Tuning a minibinder against a winged helix-turn-helix regulator

The target is a winged helix-turn-helix transcriptional regulator from Alphaproteobacteria, possibly a single domain of it: MLCHLLRHPRQVISRQELIEAVWRGHPVDPRTIDAHMVHLRKALTHGGERNLIQTVRSAGYLLDVEI

The starting design is a helical minibinder of 92 residues: SSLSSAEREARANRFIKKLQSGKFKKLIAEGAKDAKDKKDLIIFLKLALIIAKMMAKESPRVAKVFVKSLREVFKKAGLSDKEFDEALKEVQ

Modelled complex:
């Protein structure tokens, strides 16, 4: 899995992985993550840019960082 | 990736200009203002830094500019440089 991720430009990260990376040892409401991701997507895609952050139903977020 | 080296460089330059723009910083600042408290503000910052870390795998140069712009915005939102650096260490 890790080797595969290192060789792909597109990355999927789950809400749980985001929670674990952001707030170790404390519960975080997944809705808090989603609300913040809306702001980040808006900022990163303004001016008609490609959507770098896409929701993948049931899996989390797709980050397409092929810049 | 199928993109040539020249195409990657051109895309990186355009994206860097966006990350340095007032519009980008204003949009991030809007998200920071919606944070309920400092704990929530730090969560927002850490999410942005995780994205920067993922960007660094494709372009360290772009990620560096992103982190710099985030530092500027979050300082104005009330985080000290120490609080920012701590969040950065925690996502690495």
């Amino acid at each position: 899995m890790l080797c595969h991720l290192l060789r792909h430009p597109r990355q999927v990260i789950s809400r749980q992985e985001l929670i674990e990376a952001v707030w170790r040892g404390h519960p975080v409401d997944p809705r808090t993550i989603d609300a913040h991701m809306v702001h980040l997507r808006k900022a990163l895609t303004h001016g008609g840019e490609r959507n770098l952050i896409q929701t993948v139903r049931s899996a989390g977020y797709l980050l397409d960082v092929e810049i | 990736s199928s993109l040539s080296s020249a195409e990657r460089e051109a895309r990186a330059n355009r994206f860097i200009k966006k990350l340095q723009s007032g519009k980008f910083k204003k949009l991030i600042a809007e998200g920071a203002k919606d944070a309920k408290d400092k704990k929530d503000l730090i969560i927002f910052l850490k999410l942005a830094l995780i994205i920067a870390k993922m960007m660094a795998k494709e372009s360290p140069r772009v990620a560096k500019v992103f982190v710099k712009s985030l530092r500027e915005v979050f300082k104005k939102a009330g985080l000290s440089d120490k609080e920012f650096d701590e969040a950065l260490k925690e996502v690495q």

The site centers on a hydrophobic target surface that includes Val22, Leu40, Ala43 and Leu44, bordered by histidines and charged loops. The binder meets it mainly with its first three helices. All structures and effects here are computed, and none has been confirmed by experiment. Each round mutates the current lead, initially the starting design, and is judged against it.

Problem: Binder Ala12 grazes target Ile67, and binder Lys23 rests on target His46. What happens in round 1, with serine in place of Ala12 and asparagine in place of Lys23?

Solution: Predicted binding is essentially unchanged, and neither mutation is kept. Both new residues keep the same partners, suggesting that the His46 contact needs no positive charge.

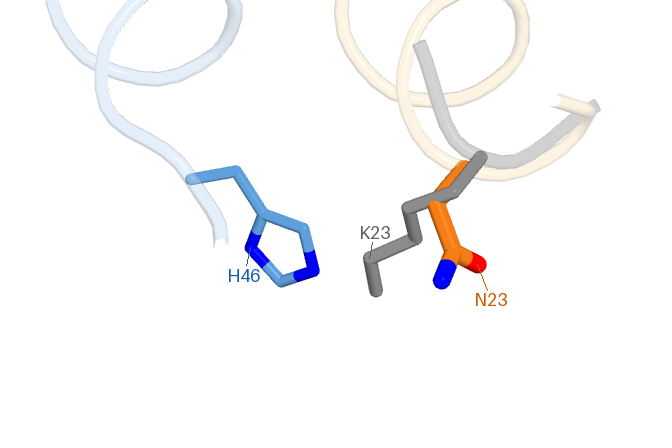
Asparagine in place of Lys23 by target His46, with the old side chain gray, the new one orange and target residues blue. Each close-up shows one of several predicted models, with close polar atoms joined by dashes; the description keeps to bonds found in a majority of the models.

Problem: Leu3, in the binder's opening loop, has no lasting contact with the target. What does threonine in its place do in round 2?

Solution: The variant scores level with the starting design and is set aside. Thr3 finds no steady partner either, so this position probably contributes little.

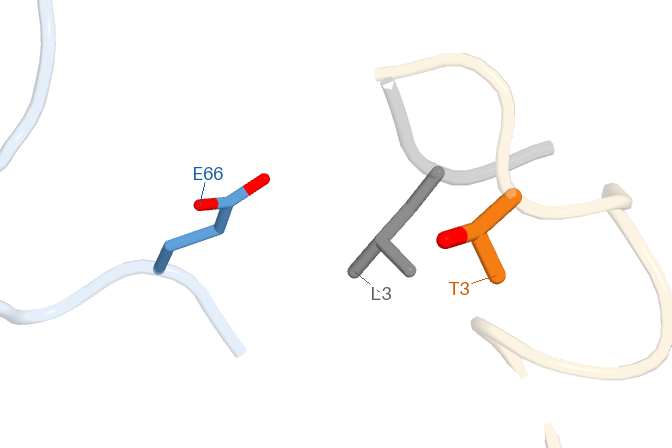
Threonine in place of Leu3, with target Glu66.

Problem: Lys39, on binder helix 3, lies against target Trp23. How does round 3 fare with glutamate in place of Lys39?

Solution: Predicted affinity increases, making this the current lead. Glu39 touches target His26 and forms a salt bridge with target Arg24, which binder Ile42 now also contacts. Reversing the charge likely suits this arginine-bearing loop, even though binder Lys46 loses a hydrogen bond to the backbone of target Val22.

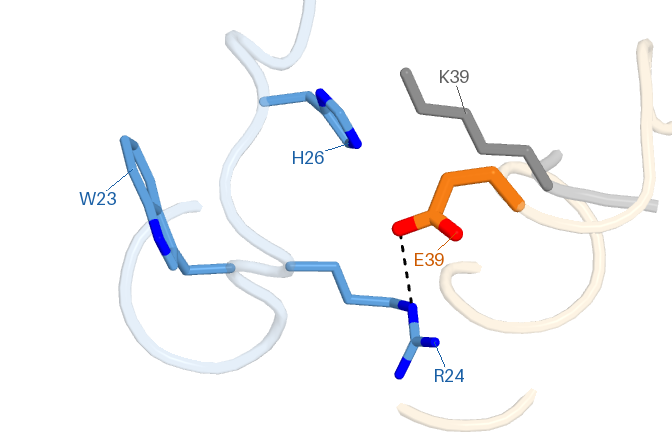
Glutamate in place of Lys39, with target Trp23, Arg24 and His26.

Problem: Lys18, on binder helix 1, hydrogen bonds to the backbone of target Leu44 and His46 and leans on target His46 and Glu49. What follows in round 4 from leucine in place of Lys18?

Solution: The predicted effect is neutral, so the lead stands. Leucine still touches His46 and Glu49 but cannot make those hydrogen bonds. Its nonpolar contact may roughly offset their loss.

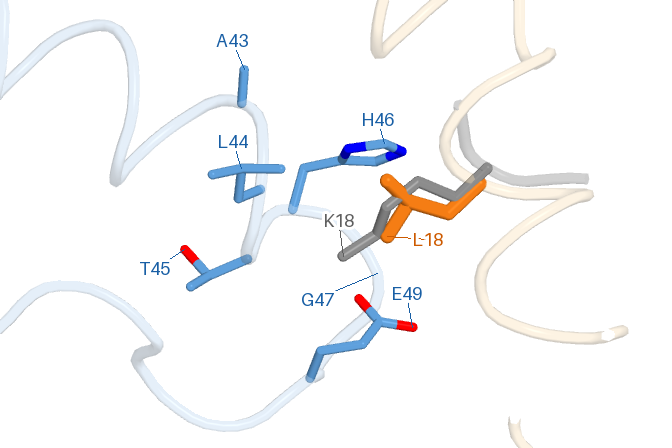
Leucine in place of Lys18, with target Leu44, His46 and Glu49.

Problem: Round 5 again puts leucine in place of Lys18, along with alanine in place of Lys53, a helix 3 residue with no steady target partner. How does the pair compare?

Solution: Predicted binding is stronger, and both mutations enter the current lead. Binder Leu18 now reaches target Leu44 too, Ala53 brushes target Leu6, and binder Ile50 meets target Leu2. Since Leu18 alone was neutral, the gain appears to need Ala53, by itself or in combination. Removing a long, charged side chain may let the helix settle against those leucines.

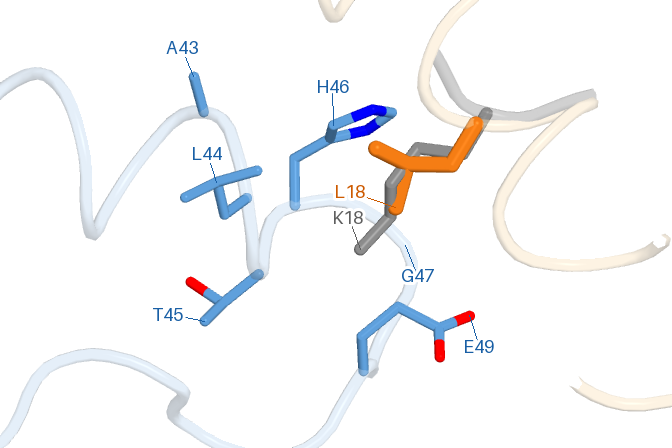
Leucine in place of Lys18, with target residues Ala43 through Gly47 and Glu49.

Problem: Binder Phe15 touches target Glu49 and Leu52, while binder Leu47 nestles among target Leu18, Val22, Ile33, His36 and Met37. What comes of tyrosine in place of Phe15 and tryptophan in place of Leu47 in round 6?

Solution: Predicted affinity decreases sharply, and both are dropped. Tyr15 adds target Ile67, but Trp47 loses Val22, and binder Ala48 leaves target Leu40. Tryptophan may be too bulky for this pocket, though neither mutation is tested alone.

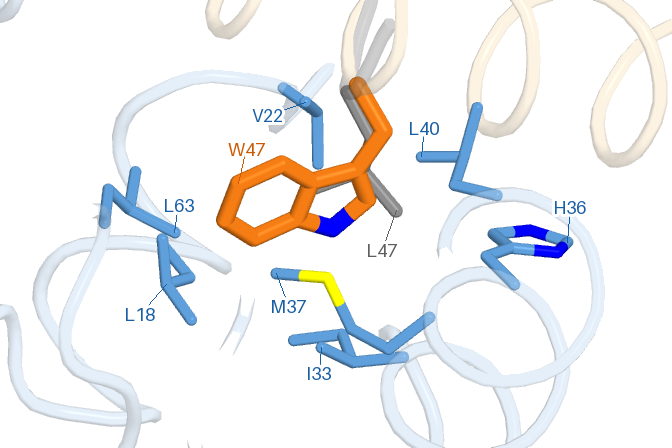
Tryptophan in place of Leu47, with target Leu18, Val22, Ile33, His36 and Met37.

Problem: Binder Asp34 hydrogen bonds to target His39, and binder Glu90 forms a salt bridge with target Arg24. How does round 7 go with glutamate in place of Asp34 and tyrosine in place of Glu90?

Solution: The pair is computed to be unfavorable and is not kept. Glu34 preserves the hydrogen bond, and Tyr90 contacts target Ala21 and Val22, bonding to the Ala21 backbone. However, Arg24 loses its salt bridges to both binder positions 39 and 90, a plausible source of the decline.

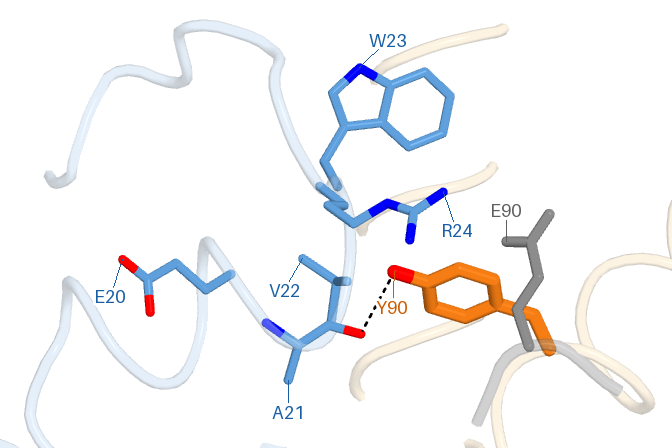
Tyrosine in place of Glu90, with target residues Glu20 through Arg24.

Problem: Lys57, on binder helix 3, sits against target Leu6. Does arginine in its place matter in round 8?

Solution: Predicted binding holds steady, and the lysine stays. Arg57 hydrogen bonds to the Leu6 backbone and touches target Arg7. The nearby like charge might cancel any benefit.

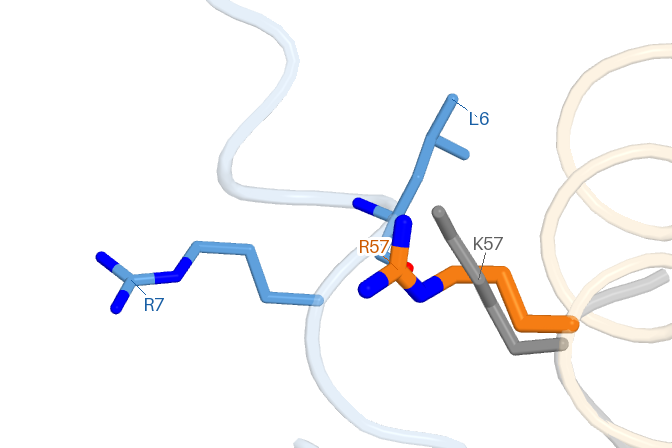
Arginine in place of Lys57, with target Leu6 and Arg7.

Problem: Binder Leu27 covers target Lys42, Ala43 and His46, while binder Lys46 touches target Val22 near the positive Arg24. What does round 9 show with asparagine in place of Leu27 and arginine in place of Lys46?

Solution: The variant scores below the current lead and is discarded. Asn27 loses His46, Arg46 bonds to the Val22 backbone, and binder Glu39 parts from Arg24. Either the reduced nonpolar cover or the broken salt bridge could be responsible.

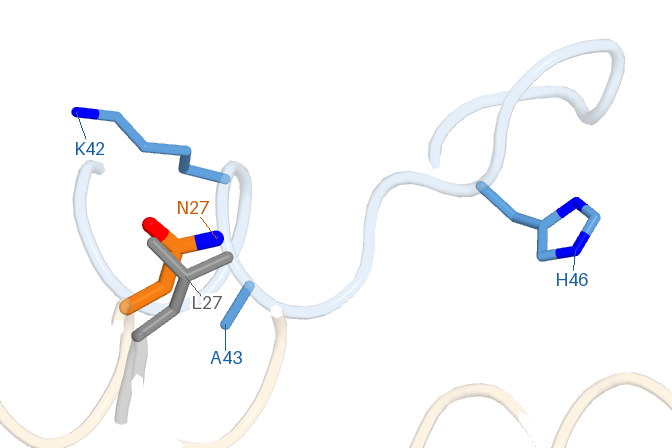
Asparagine in place of Leu27, with target Lys42, Ala43 and His46.

Problem: Binder Arg14 forms a salt bridge with target Glu49, and binder Ile51 contacts target Leu44 and Ile53. What results in round 10 from glutamine in place of Arg14 and phenylalanine in place of Ile51?

Solution: The predicted effect is negative, so the lead is retained. Gln14 has no steady partner. Phe51 additionally reaches target Leu52, Leu63 and Val65, but binder Phe44 and Ala48 both leave target Leu40. The ring may prop the helix away, and the missing salt bridge may also cost something.

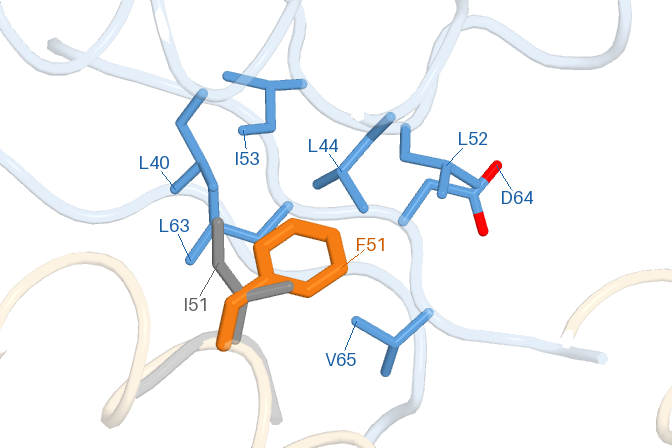
Phenylalanine in place of Ile51, with target Leu40, Leu44, Leu52, Ile53, Leu63 and Val65.

Problem: Binder Phe15 lies on target Glu49 and Leu52, and binder Phe44 on target His36, His39 and Leu40. What about tryptophan in place of Phe15 and glutamate in place of Phe44 in round 11?

Solution: Predicted binding is weaker, and neither is adopted. Trp15 gains target Ile67, whereas Glu44 keeps only His36. A charged group probably covers Leu40 poorly compared with an aromatic ring, although the tryptophan may share the blame.

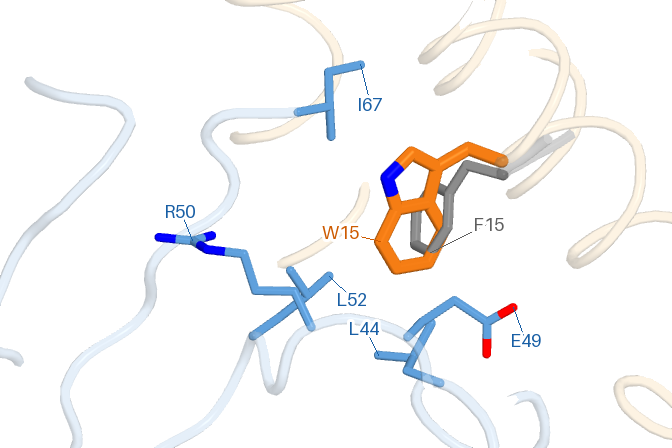
Tryptophan in place of Phe15, with target Glu49, Leu52 and Ile67.

Problem: Binder Lys36 only skims target Thr32, while binder Ile51 touches target Leu44 and Ile53. Where does round 12 land with arginine in place of Lys36 and glutamine in place of Ile51?

Solution: It scores about the same as the current lead, which stays. Arg36 makes no lasting contact, and Gln51 trades hydrophobic packing for a hydrogen bond to the backbone of target Asp64. Position 51 apparently tolerates a polar residue that can find a partner.

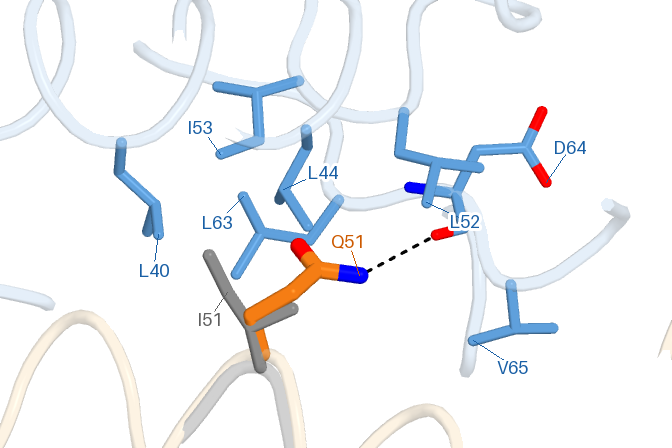
Glutamine in place of Ile51, with target Leu44, Ile53 and Asp64.

Problem: Ile43, on binder helix 3, fits against target Val22 and Val28. What is the effect of serine in its place in round 13?

Solution: Predicted affinity decreases, and isoleucine remains. Ser43 touches target Trp23 and hydrogen bonds to target His36, but it leaves both valines, and the salt bridge from binder Glu39 to target Arg24 disappears. The larger nonpolar side chain likely helps hold this region in position.

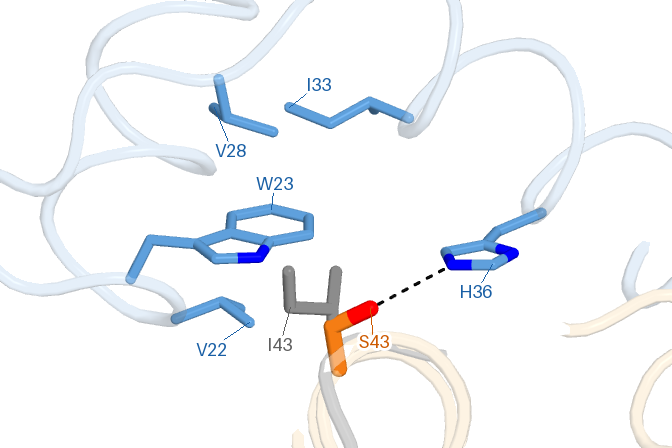
Serine in place of Ile43, with target Val22, Trp23, Val28 and His36.

Problem: Binder Leu18 contacts target Leu44, His46 and Glu49, and binder Glu39 pairs with target Arg24. How does round 14 turn out with phenylalanine in place of each?

Solution: The change is computed to be unfavorable and goes no further. Phe18 shifts to target His46 and Gly47, away from Leu44, while Phe39 rests on target Trp23 and cannot form a salt bridge. That fits the apparent value of an acid at 39, though the two effects cannot be separated.

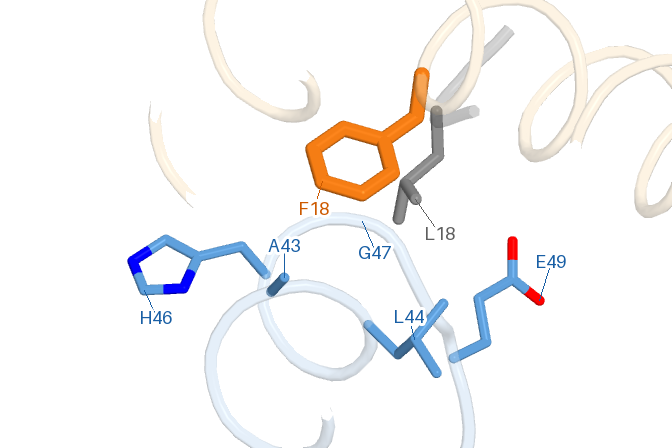
Phenylalanine in place of Leu18, with target Leu44, His46, Gly47 and Glu49.

Problem: Ile28, on binder helix 2, touches target Ala43. What does glutamate in its place do in round 15?

Solution: Predicted binding is far weaker, and the mutation is rejected. The modelled complex is too uncertain to read new contacts from. Burying a charge against a nonpolar surface could be the cause, as could disturbing the binder's own helix packing.

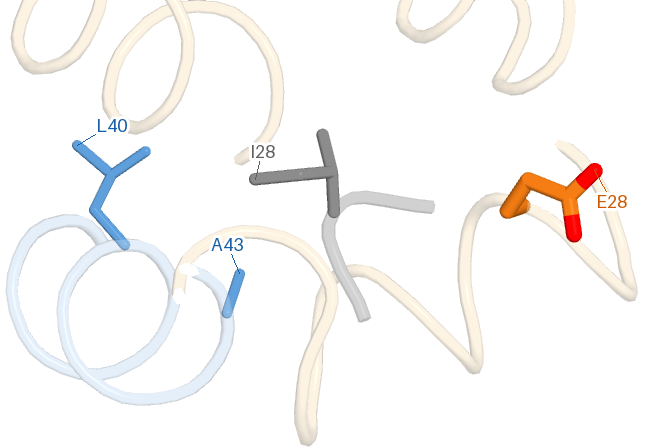
Glutamate in place of Ile28, overlaid on the current lead's pose, with target Leu40 and Ala43.

Problem: Arg8, on binder helix 1, makes glancing contact with target Ile67. How does glutamine in its place compare in round 16?

Solution: Predicted affinity hardly moves, and the arginine stays. Gln8 touches Ile67 just as lightly, so the charge here seems dispensable.

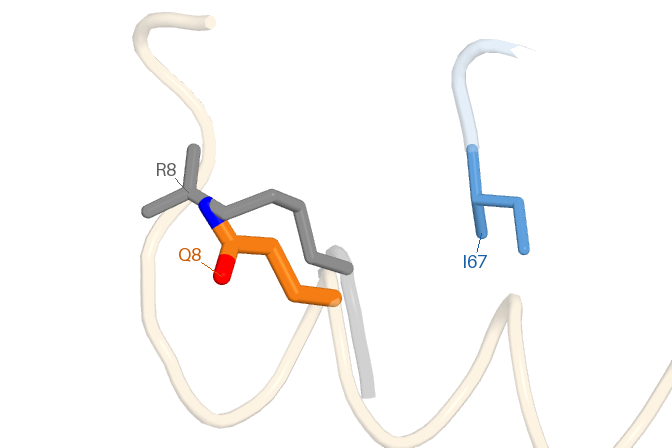
Glutamine in place of Arg8, with target Ile67.

Problem: Binder Phe15 meets target Glu49 and Leu52, and binder Lys23 meets target His46. What happens in round 17 with methionine in place of Phe15 and glutamine in place of Lys23?

Solution: The predicted effect is positive, and the pair joins the current lead. Met15 keeps only Leu52, Gln23 stays on His46, and binder Ser21 gains a hydrogen bond to that histidine. A flexible methionine and a neutral glutamine may let this edge fit more closely, but neither can be credited individually.

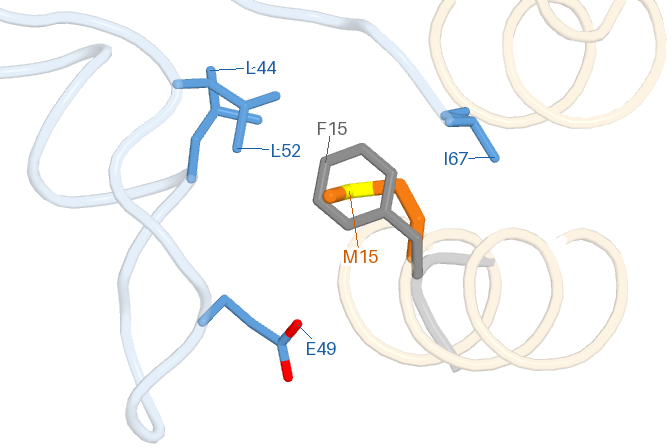
Methionine in place of Phe15, with target Leu44, Glu49, Leu52 and Ile67.

Problem: Binder Leu27 lies over target Lys42, Ala43 and His46. Binder Glu58 touches target Pro9, Val65, Glu66 and Ile67, bonding to the Ile67 backbone. What does round 18 yield with glutamate in place of Leu27 and aspartate in place of Glu58?

Solution: The variant scores below the current lead and is not carried forward. Glu27 bonds to target His39 but loses His46, as does binder Ser21. The shorter Asp58 leaves Pro9 and Val65 and sits near the like-charged Glu66. Lost packing and repulsion could both contribute.

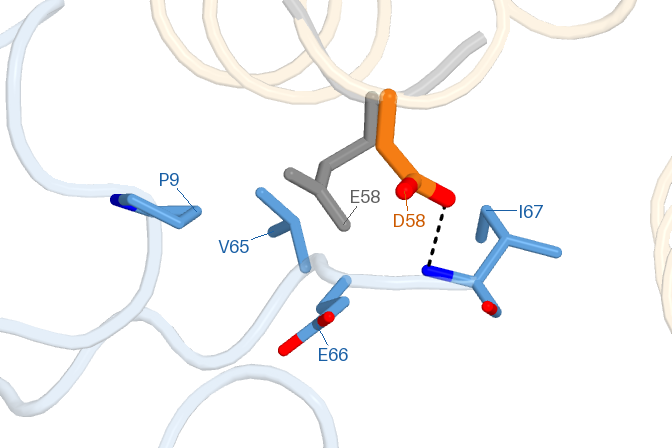
Aspartate in place of Glu58, with target Pro9, Val65, Glu66 and Ile67.

The best design is the one from round 17, carrying Met15, Leu18, Gln23, Glu39 and Ala53. Its modelled interface is confident, and its predicted binding is much stronger than the starting design's: SSLSSAEREARANRMIKLLQSGQFKKLIAEGAKDAKDKEDLIIFLKLALIIAAMMAKESPRVAKVFVKSLREVFKKAGLSDKEFDEALKEVQ

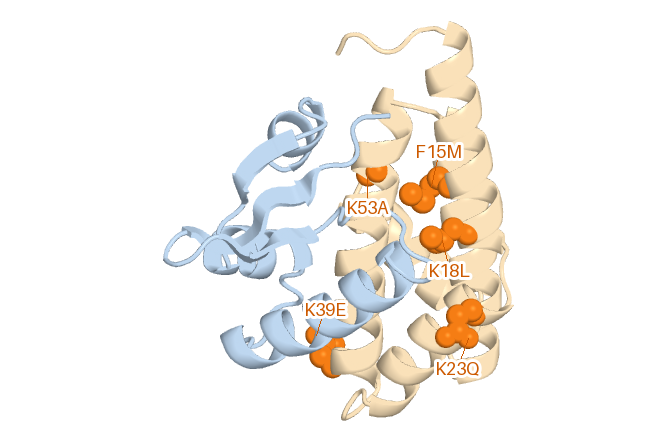
The final complex, with the target pale blue, the binder pale orange and side chains that differ from the start as orange spheres.

For this target, the predictions favor a nonpolar center on binder helices 2 and 3. Ile28 against target Ala43 and Ile43 against target Val22 and Val28 have the clearest support, since a charge at 28 or a serine at 43 alone weakens predicted binding. Paired mutations also suggest keeping binder Leu27 by target His46, Phe44 over target Leu40, and Leu47 in its pocket. Bulkier rings at 15, 18, 47 and 51 appear only in unfavorable pairs, so they are best treated with caution.

Around that center, the predictions favor acids facing target Arg24, at binder position 39 and probably 90. Every variant seen to lose the Glu39 salt bridge scores below its lead. They also favor Leu18 together with a small residue at 53, and Met15 together with Gln23, while Arg14 and the full reach of Glu58 seem worth preserving. Binder positions 3, 8, 12, 36 and 57 accept the changes tried. Above all, the predictions discourage trading central packing or the Arg24 pairing for extra contacts elsewhere.